The starting design was a nanobody modelled against a helical surface of Immunity protein 51 of a polymorphic toxin system from Chryseobacterium. Binding was never measured, so every structure and outcome here is a computational prediction.

Target sequence: MGIILNNNVVWGPKKAISEAFFEDISYIIKDKKDYDILQLEIDKSIFYYTWTLDYRNKSLSDLLLFSSLVDMLIEKFDEIYEDRLNENIIQVYKSSISDLRNILIKSIENY

Starting nanobody: DVQLQASGGGSVQAGGSLRLSCVASQNVSSFKFMGWYRQVPGSQRERVALILNNSPDYAGSVEGRFTISRDNAKNSIYLQMNNLKPEDSAVYYCRALRGQFYWGQGTQVTVSS

A model of the two together, with the target as the first chain:
Amino acid sequence: MGIILNNNVVWGPKKAISEAFFEDISYIIKDKKDYDILQLEIDKSIFYYTWTLDYRNKSLSDLLLFSSLVDMLIEKFDEIYEDRLNENIIQVYKSSISDLRNILIKSIENY
Amino acid sequence: DVQLQASGGGSVQAGGSLRLSCVASQNVSSFKFMGWYRQVPGSQRERVALILNNSPDYAGSVEGRFTISRDNAKNSIYLQMNNLKPEDSAVYYCRALRGQFYWGQGTQVTVSS
Repeated sequence: MGIILNNNVVWGPKKAISEAFFEDISYIIKDKKDYDILQLEIDKSIFYYTWTLDYRNKSLSDLLLFSSLVDMLIEKFDEIYEDRLNENIIQVYKSSISDLRNILIKSIENY
Repeated sequence: DVQLQASGGGSVQAGGSLRLSCVASQNVSSFKFMGWYRQVPGSQRERVALILNNSPDYAGSVEGRFTISRDNAKNSIYLQMNNLKPEDSAVYYCRALRGQFYWGQGTQVTVSS
């Protein structure tokens, strides 16, 4: 599914990429106290198979917190996928996260 | 409350360089979103370069030619503009987010061919 932002802008990659993304962001923020509420939201989405975060009614600070998580994944991406970086699906996933970052920048700008 | 002061604009021939500076009244390390926008008369302000969560983002038209940087000691962000083109001519504004967005005063950049 993906990420829903203001004006119904949607980041919705292929199912496999959405699943990997939610599992990766859940792992990255594990035991990070500032992310406790977001952690619950991500883990509920995984548990109920919705694979979706909806930011249409969330605050600018919530959006900024999510943006910091996305940037942490970008920073750690090559480490996480070291053995698989030359696979086409991993390069598509990496490009999809870059697209998400661009969409988030626009949402923050226009908040 | 944040005050931003942009400077460093001027006139330059195509292919030349300029460096813009933006000094903030608050520590620039505390801004998760800060950067540069530009505007030509009759158009809306457009994003040029920014830093979000310590990582840069560039408009496609300036990537590889412009570099955004932060200097915490001088409480400033900079825009190094190389290989300038006439289409880079605009008023440049710095912008920062702390609770809400703030704009600096514009600084004019004019690139002649």

Numbering runs sequentially along each chain rather than by an antibody scheme, and residues belong to the nanobody unless marked as the target's.

CDR2 lay across target S67, S68, D71, R101, I105 and I108. F33 in CDR1 and F101 in CDR3 rested on target I108 and E109, while framework residues Y37 and R47 held that glutamate by a hydrogen bond and a salt bridge. L97 in CDR3 reached target L60 and L64. Each mutant was built from and compared with the best design up to that point, called the parent.

## Mutant 1: L97->F

The CDR3 leucine lying against target L60 and L64 became phenylalanine. The mutant was predicted to bind far worse and could not be placed reliably on the target. Hydrophobicity alone seemed insufficient here, perhaps because a rigid ring needed more room.

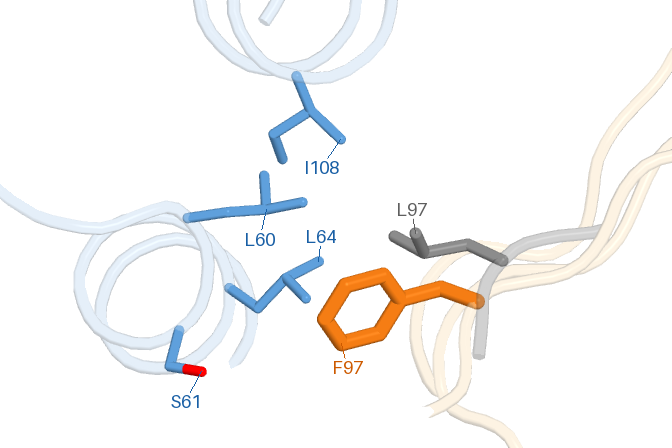
L97->F near target L60, S61, L64 and I108, with the old side chain gray, the new one orange and target residues blue. In every panel, a dashed line is a polar contact in that particular model; the text follows the consensus of the predictions, so the two can differ.

## Mutant 2: L97->I

Isoleucine took the same position beside target L60 and L64. It ranked far worse, with no dependable binding mode. Since the two side chains are equal in size, the likely problem was shape: isoleucine branches closer to the backbone.

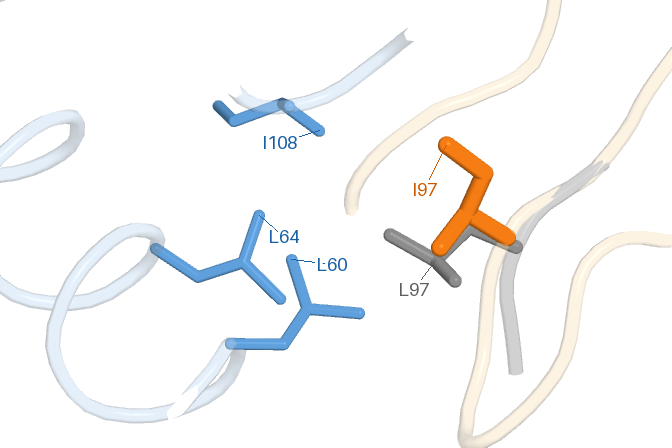
L97->I laid onto the parent's pose, with target L60, L64 and I108.

## Mutant 3: S55->R/G99->N

S55 in CDR2 made a backbone hydrogen bond to target R101, while G99 in CDR3 had no lasting target contact. The double replacement was computed to be favorable and became the parent.

R55 kept the backbone bond and added packing against target D71, I74 and R101, although L52 lost contact with target I105. The longer side chain may have covered enough surface to offset its closeness to the positive charge of target R101. N99 found no steady partner, but this mutant could not separate the two contributions.

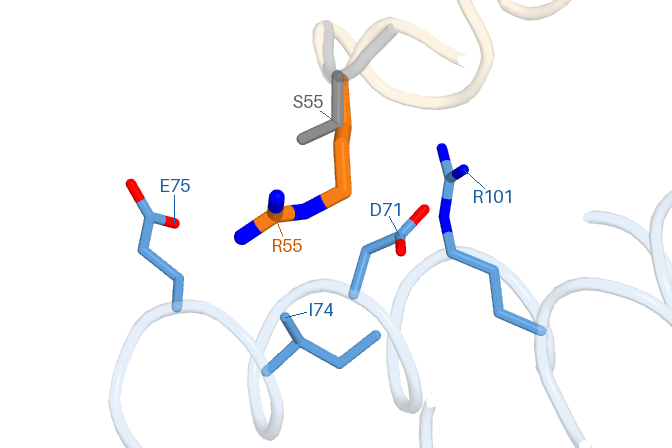
S55->R among target D71, I74, E75 and R101.

## Mutant 4: F33->V/R55->Y

F33 had covered target I108 and E109, and R55 had lain along target D71, I74 and R101. Replacing both gave a far poorer predicted binder whose placement was uncertain. Valine offers less packing surface and tyrosine lacks arginine's charge, so either could have been responsible.

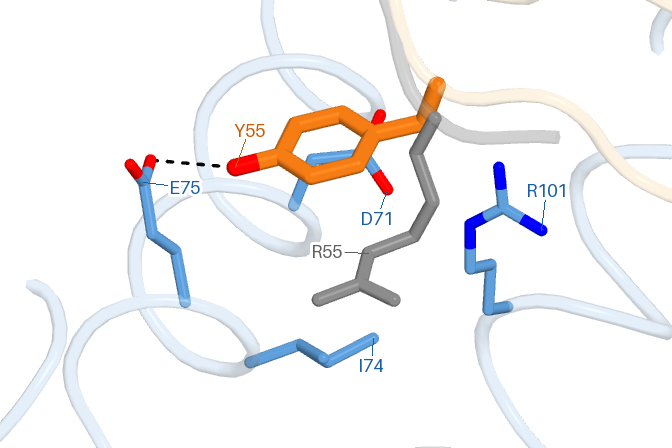
The R55->Y site with target D71, I74, E75 and R101.

## Mutant 5: K32->Q

K32 in CDR1, which only grazed target S68, became glutamine. This mutant ranked better and was carried forward. Q32 settled against target L64, and the backbone hydrogen bond from P56 to target R101, seen in the starting design, returned. A neutral amide was probably easier than a charged lysine to accommodate beside a leucine.

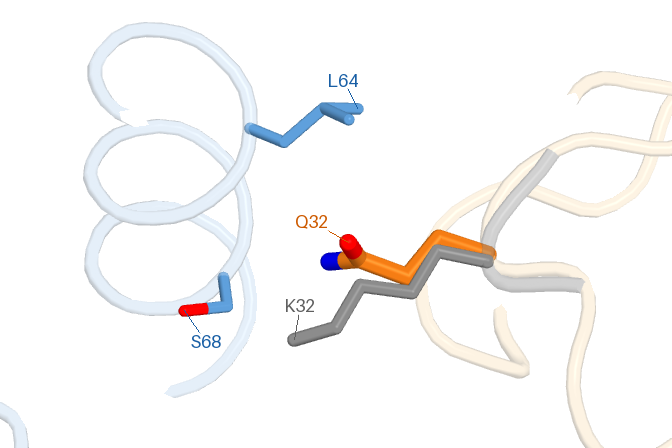
K32->Q beside target L64 and S68.

## Mutant 6: N99->G

This replacement restored the original glycine at a CDR3 position where asparagine had no consistent target contact. It was predicted to bind worse, so N99 stayed. G99 merely brushed target L60, and the contacts did not explain the difference. The result did suggest that asparagine had contributed to mutant 3.

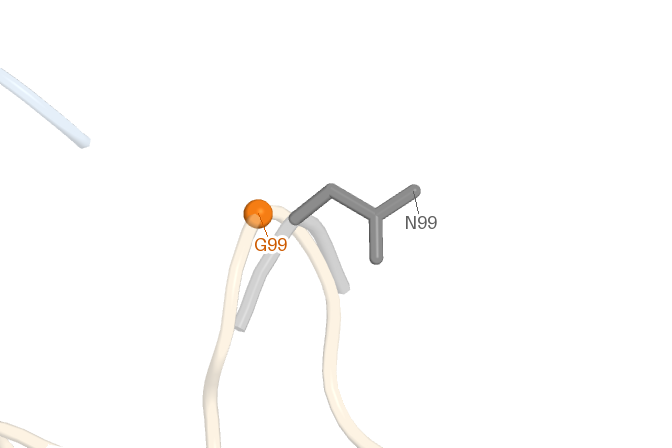
N99->G, with no target residue near enough to draw.

## Mutant 7: L52->F

L52 in CDR2 leaned on target I108 and made a backbone hydrogen bond to target R101. Phenylalanine here was computed to be strongly unfavorable.

The new residue kept those interactions and also reached target S67 and I105. However, N53 lost its packing against target S68, and P56 lost its bond to target R101. The ring may have wedged the rest of the loop out of position, a reminder that extra contacts at one residue can cost its neighbors theirs.

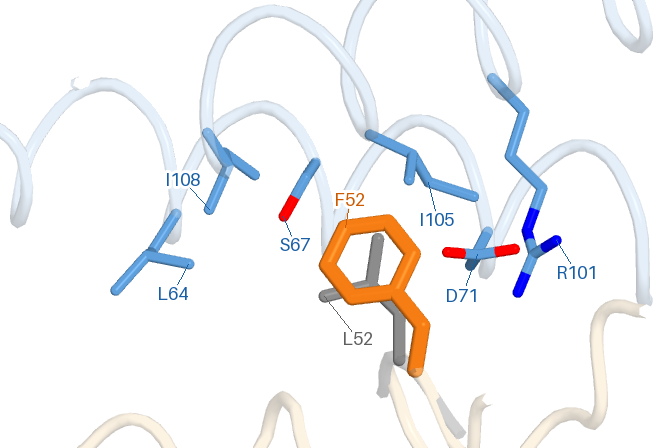
L52->F surrounded by target L64, S67, D71, R101, I105 and I108.

## Mutant 8: R55->N/L97->Y

In this parent, R55 formed salt bridges with target D71 and E75, and L97 sat against target L60 and L64. The double mutant ranked far worse and yielded no trustworthy complex. Asparagine could not supply the salt bridges, and tyrosine put a ring where phenylalanine had already fared badly. Either or both may have mattered.

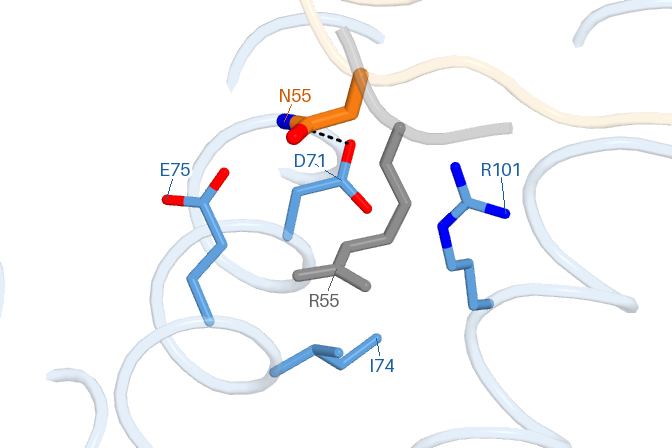
The R55->N site with target D71, I74, E75 and R101.

## Mutant 9: N53->L

N53 in CDR2 hydrogen-bonded to target D71 and to both the backbone and side chain of target S67, while also touching target S68. With leucine, the design was predicted to bind far worse.

L53 still touched target S67 and S68, but the hydrogen bonds were gone. P56 also lost its bond to target R101, and L97 came away from target L64. Leucine is close to asparagine in size, so this polar patch most likely needed the amide.

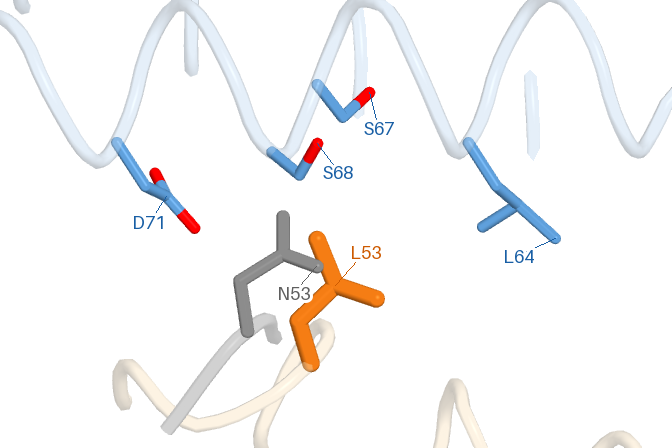
N53->L facing target L64, S67, S68 and D71.

## Mutant 10: L52->Q

Glutamine replaced the leucine that contacted target I108 and shared a backbone bond with target R101. The result was a much poorer predicted binder with no well-defined orientation. An amide is costly to bury without hydrogen-bond partners, which may explain why it suited this largely nonpolar spot so poorly.

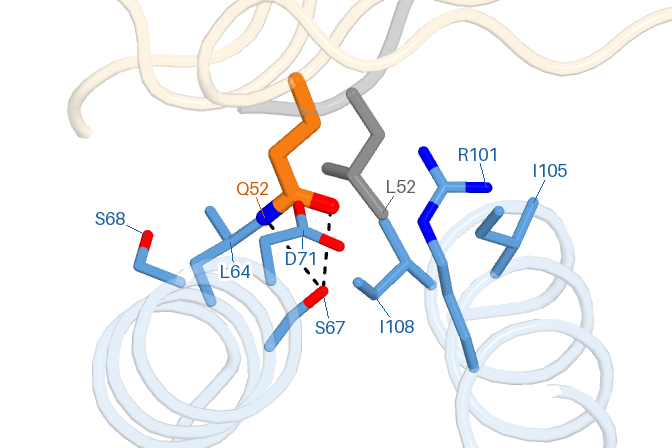
L52->Q amid target L64, S67, S68, D71, R101, I105 and I108.

## Mutant 11: D57->T

D57 in CDR2, which rested against target I105, became threonine. The mutant ranked about level with the parent and was not kept. T57 formed a hydrogen bond to target R101, while P56 lost its own bond to that residue and R47 lost contact with target I105. The gain and losses may have roughly cancelled.

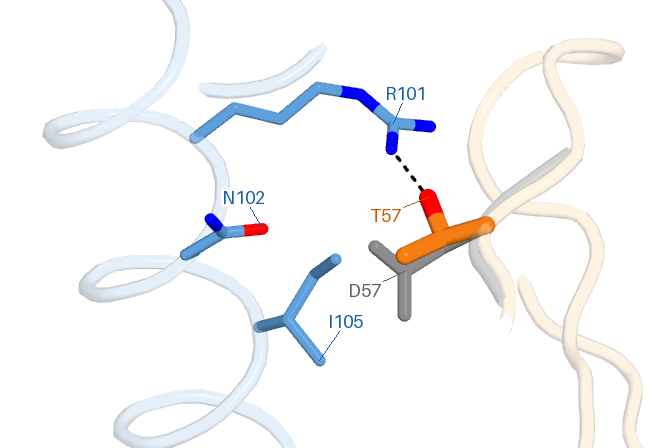
D57->T near target R101, N102 and I105.

## Mutant 12: L50->I

L50 in CDR2 touched target I105. Exchanging it for isoleucine gave a better predicted binder, which became the parent.

I50 kept that contact, and F33 now reached target I105 too. The altered branching apparently let these hydrophobic side chains fit together more closely. The same exchange had been very unfavorable at nanobody position 97, so even a conservative replacement depended on its surroundings.

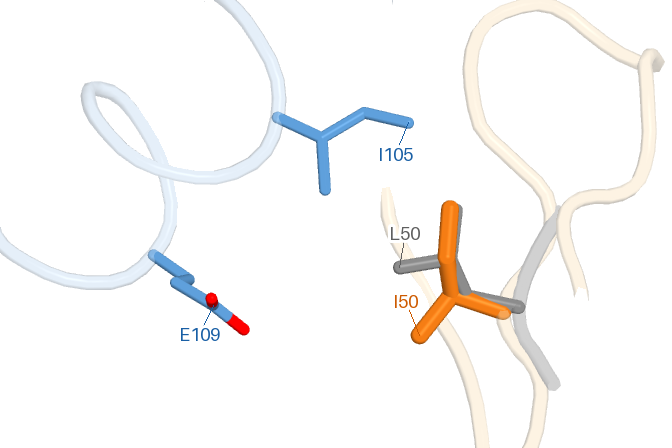
L50->I next to target I105 and E109.

## Mutant 13: L52->D/F101->L

Both L52 and F101 lay against target I108, and F101 also met target E109. Their joint replacement was computed to be highly unfavorable, leaving no reliable docked structure. Aspartate brought a charge to a nonpolar contact, and leucine removed an aromatic surface. Both were plausible causes, but their effects could not be separated.

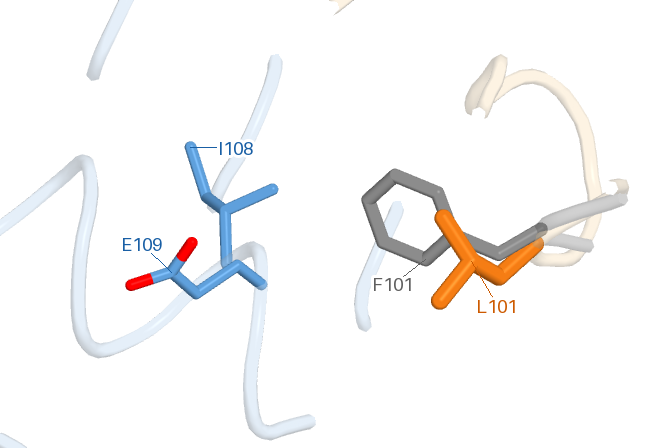
The F101->L site laid onto the parent's pose, with target I108 and E109.

## Mutant 14: L52->F/F101->L

Here the leucine and phenylalanine that shared target I108 traded places. The mutant ranked far worse, and its position on the target was unresolved. F52 had already been damaging alone, and shrinking F101 did not rescue it. The effect of L101 by itself remained unknown.

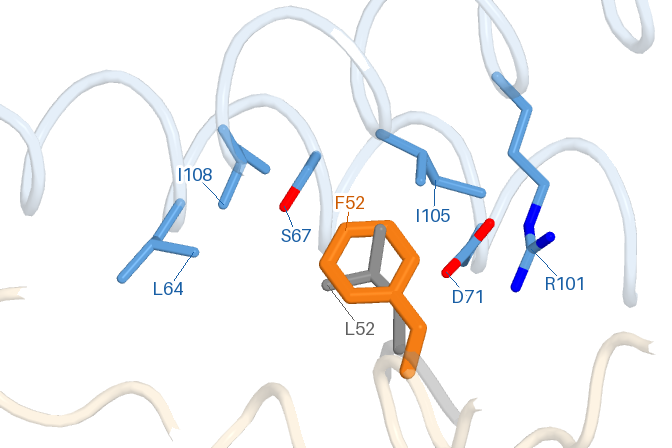
The L52->F site with target L64, S67, D71, R101, I105 and I108.

## Mutant 15: Q32->F/R55->S

Q32 by now both touched target L64 and hydrogen-bonded to its backbone. R55 paired with target D71 and E75 and lay along target I74 and R101. Replacing the two was predicted to make binding much worse.

F32 still touched target L64 but lacked the hydrogen bond, and S55 kept only the backbone bond to target R101. P56 lost its bond to that arginine, although R47 gained packing against target E109. The missing polar interactions at either replaced position could account for the drop.

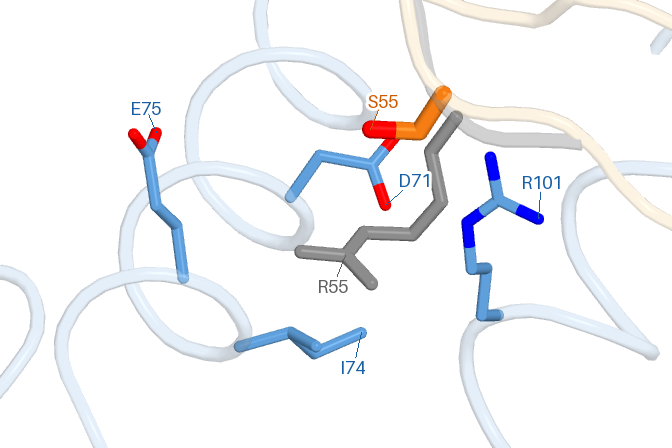
The R55->S site with target D71, I74, E75 and R101.

## Mutant 16: Q32->N

This replacement shortened the glutamine bonded to the backbone of target L64 by one methylene. The mutant ranked worse. N32 still touched the leucine but made no hydrogen bond, suggesting that the amide needed glutamine's reach.

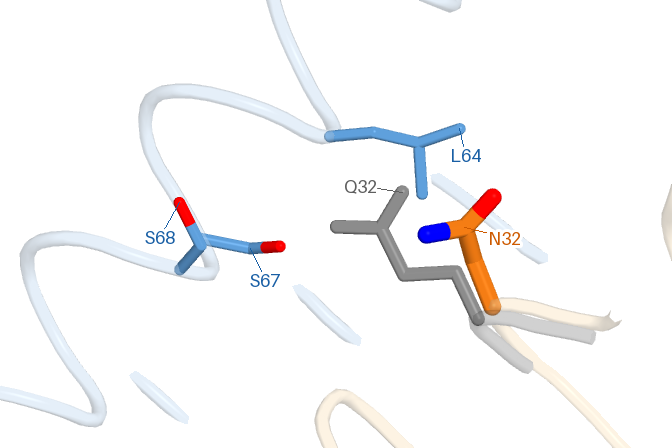
Q32->N beside target L64, S67 and S68.

## Mutant 17: M34->I/N99->G

Neither M34 in CDR1 nor N99 in CDR3 had a persistent contact with the target. The double mutant was predicted to bind better, and both replacements were kept.

I34 made no steady contact either, and G99 only skimmed target L60, so the interface offered no clear explanation. Because glycine alone had been unfavorable in an earlier parent, I34 may have helped, perhaps through internal packing beneath CDR1. It was never tried alone, however, and glycine could have behaved differently in this background.

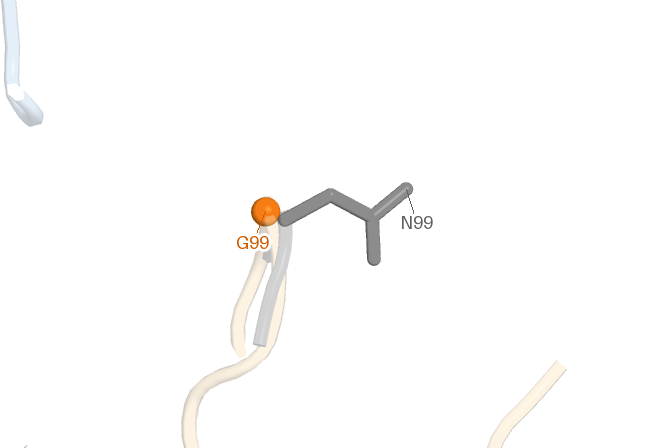
The N99->G site, with no target residue within drawing range.

## Mutant 18: I50->H

Histidine replaced the isoleucine resting on target I105. This produced a far poorer predicted binder.

H50 still touched that residue, and D57 gained a salt bridge with target R101. However, F33 lost contact with target I105 and I108, and Q32 lost its bond to the backbone of target L64. The polar ring probably disturbed the neighboring CDR1 packing more than the new salt bridge could repay.

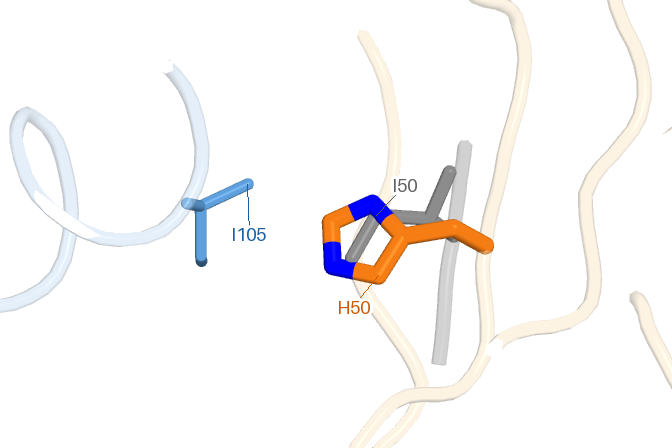
I50->H against target I105.

## The final design and what the target favors

The best design was mutant 17, which ranked far better than the start and had a confidently predicted interface. It carried K32->Q/M34->I/L50->I/S55->R, with position 99 back at glycine.

Final nanobody: DVQLQASGGGSVQAGGSLRLSCVASQNVSSFQFIGWYRQVPGSQRERVAIILNNRPDYAGSVEGRFTISRDNAKNSIYLQMNNLKPEDSAVYYCRALRGQFYWGQGTQVTVSS

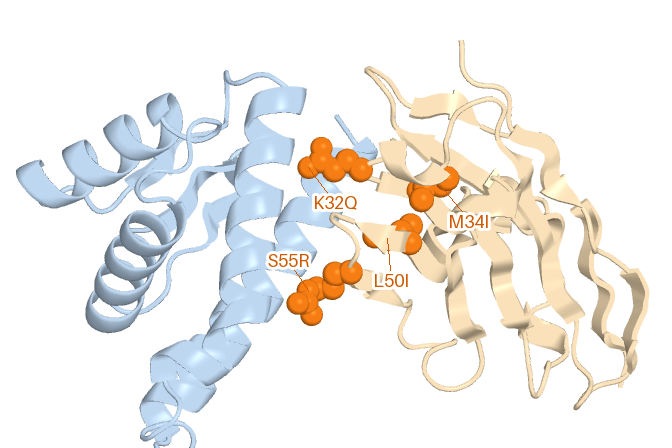
The whole final complex, with the target pale blue, the nanobody pale orange and side chains that differ from the start shown as orange spheres.

The predictions favor closely fitted hydrophobic side chains over the target's nonpolar patches: I50, L52, F33 and F101 around target I105 and I108, and L97 against target L60 and L64. Shape appeared to matter, with isoleucine preferred at nanobody position 50 and leucine at 52 and 97. The case for the two phenylalanines is weaker, since neither was replaced alone.

Around those patches, the predictions favor polar side chains that can reach a partner: Q32 for the backbone of target L64, N53 for target S67 and D71, and probably R55 for the acidic surface at target D71 and E75. Y37, R47 and R95 engaged target E109 in the final model but were never varied. Position 57 tolerated threonine, and I34 with G99 was favorable without a clear role at the interface.

The replacements to avoid, on this computed evidence, are rings at nanobody positions 50, 52 and 97, isoleucine at 97, polar side chains at 52, a nonpolar one at 53 and a shorter amide at 32.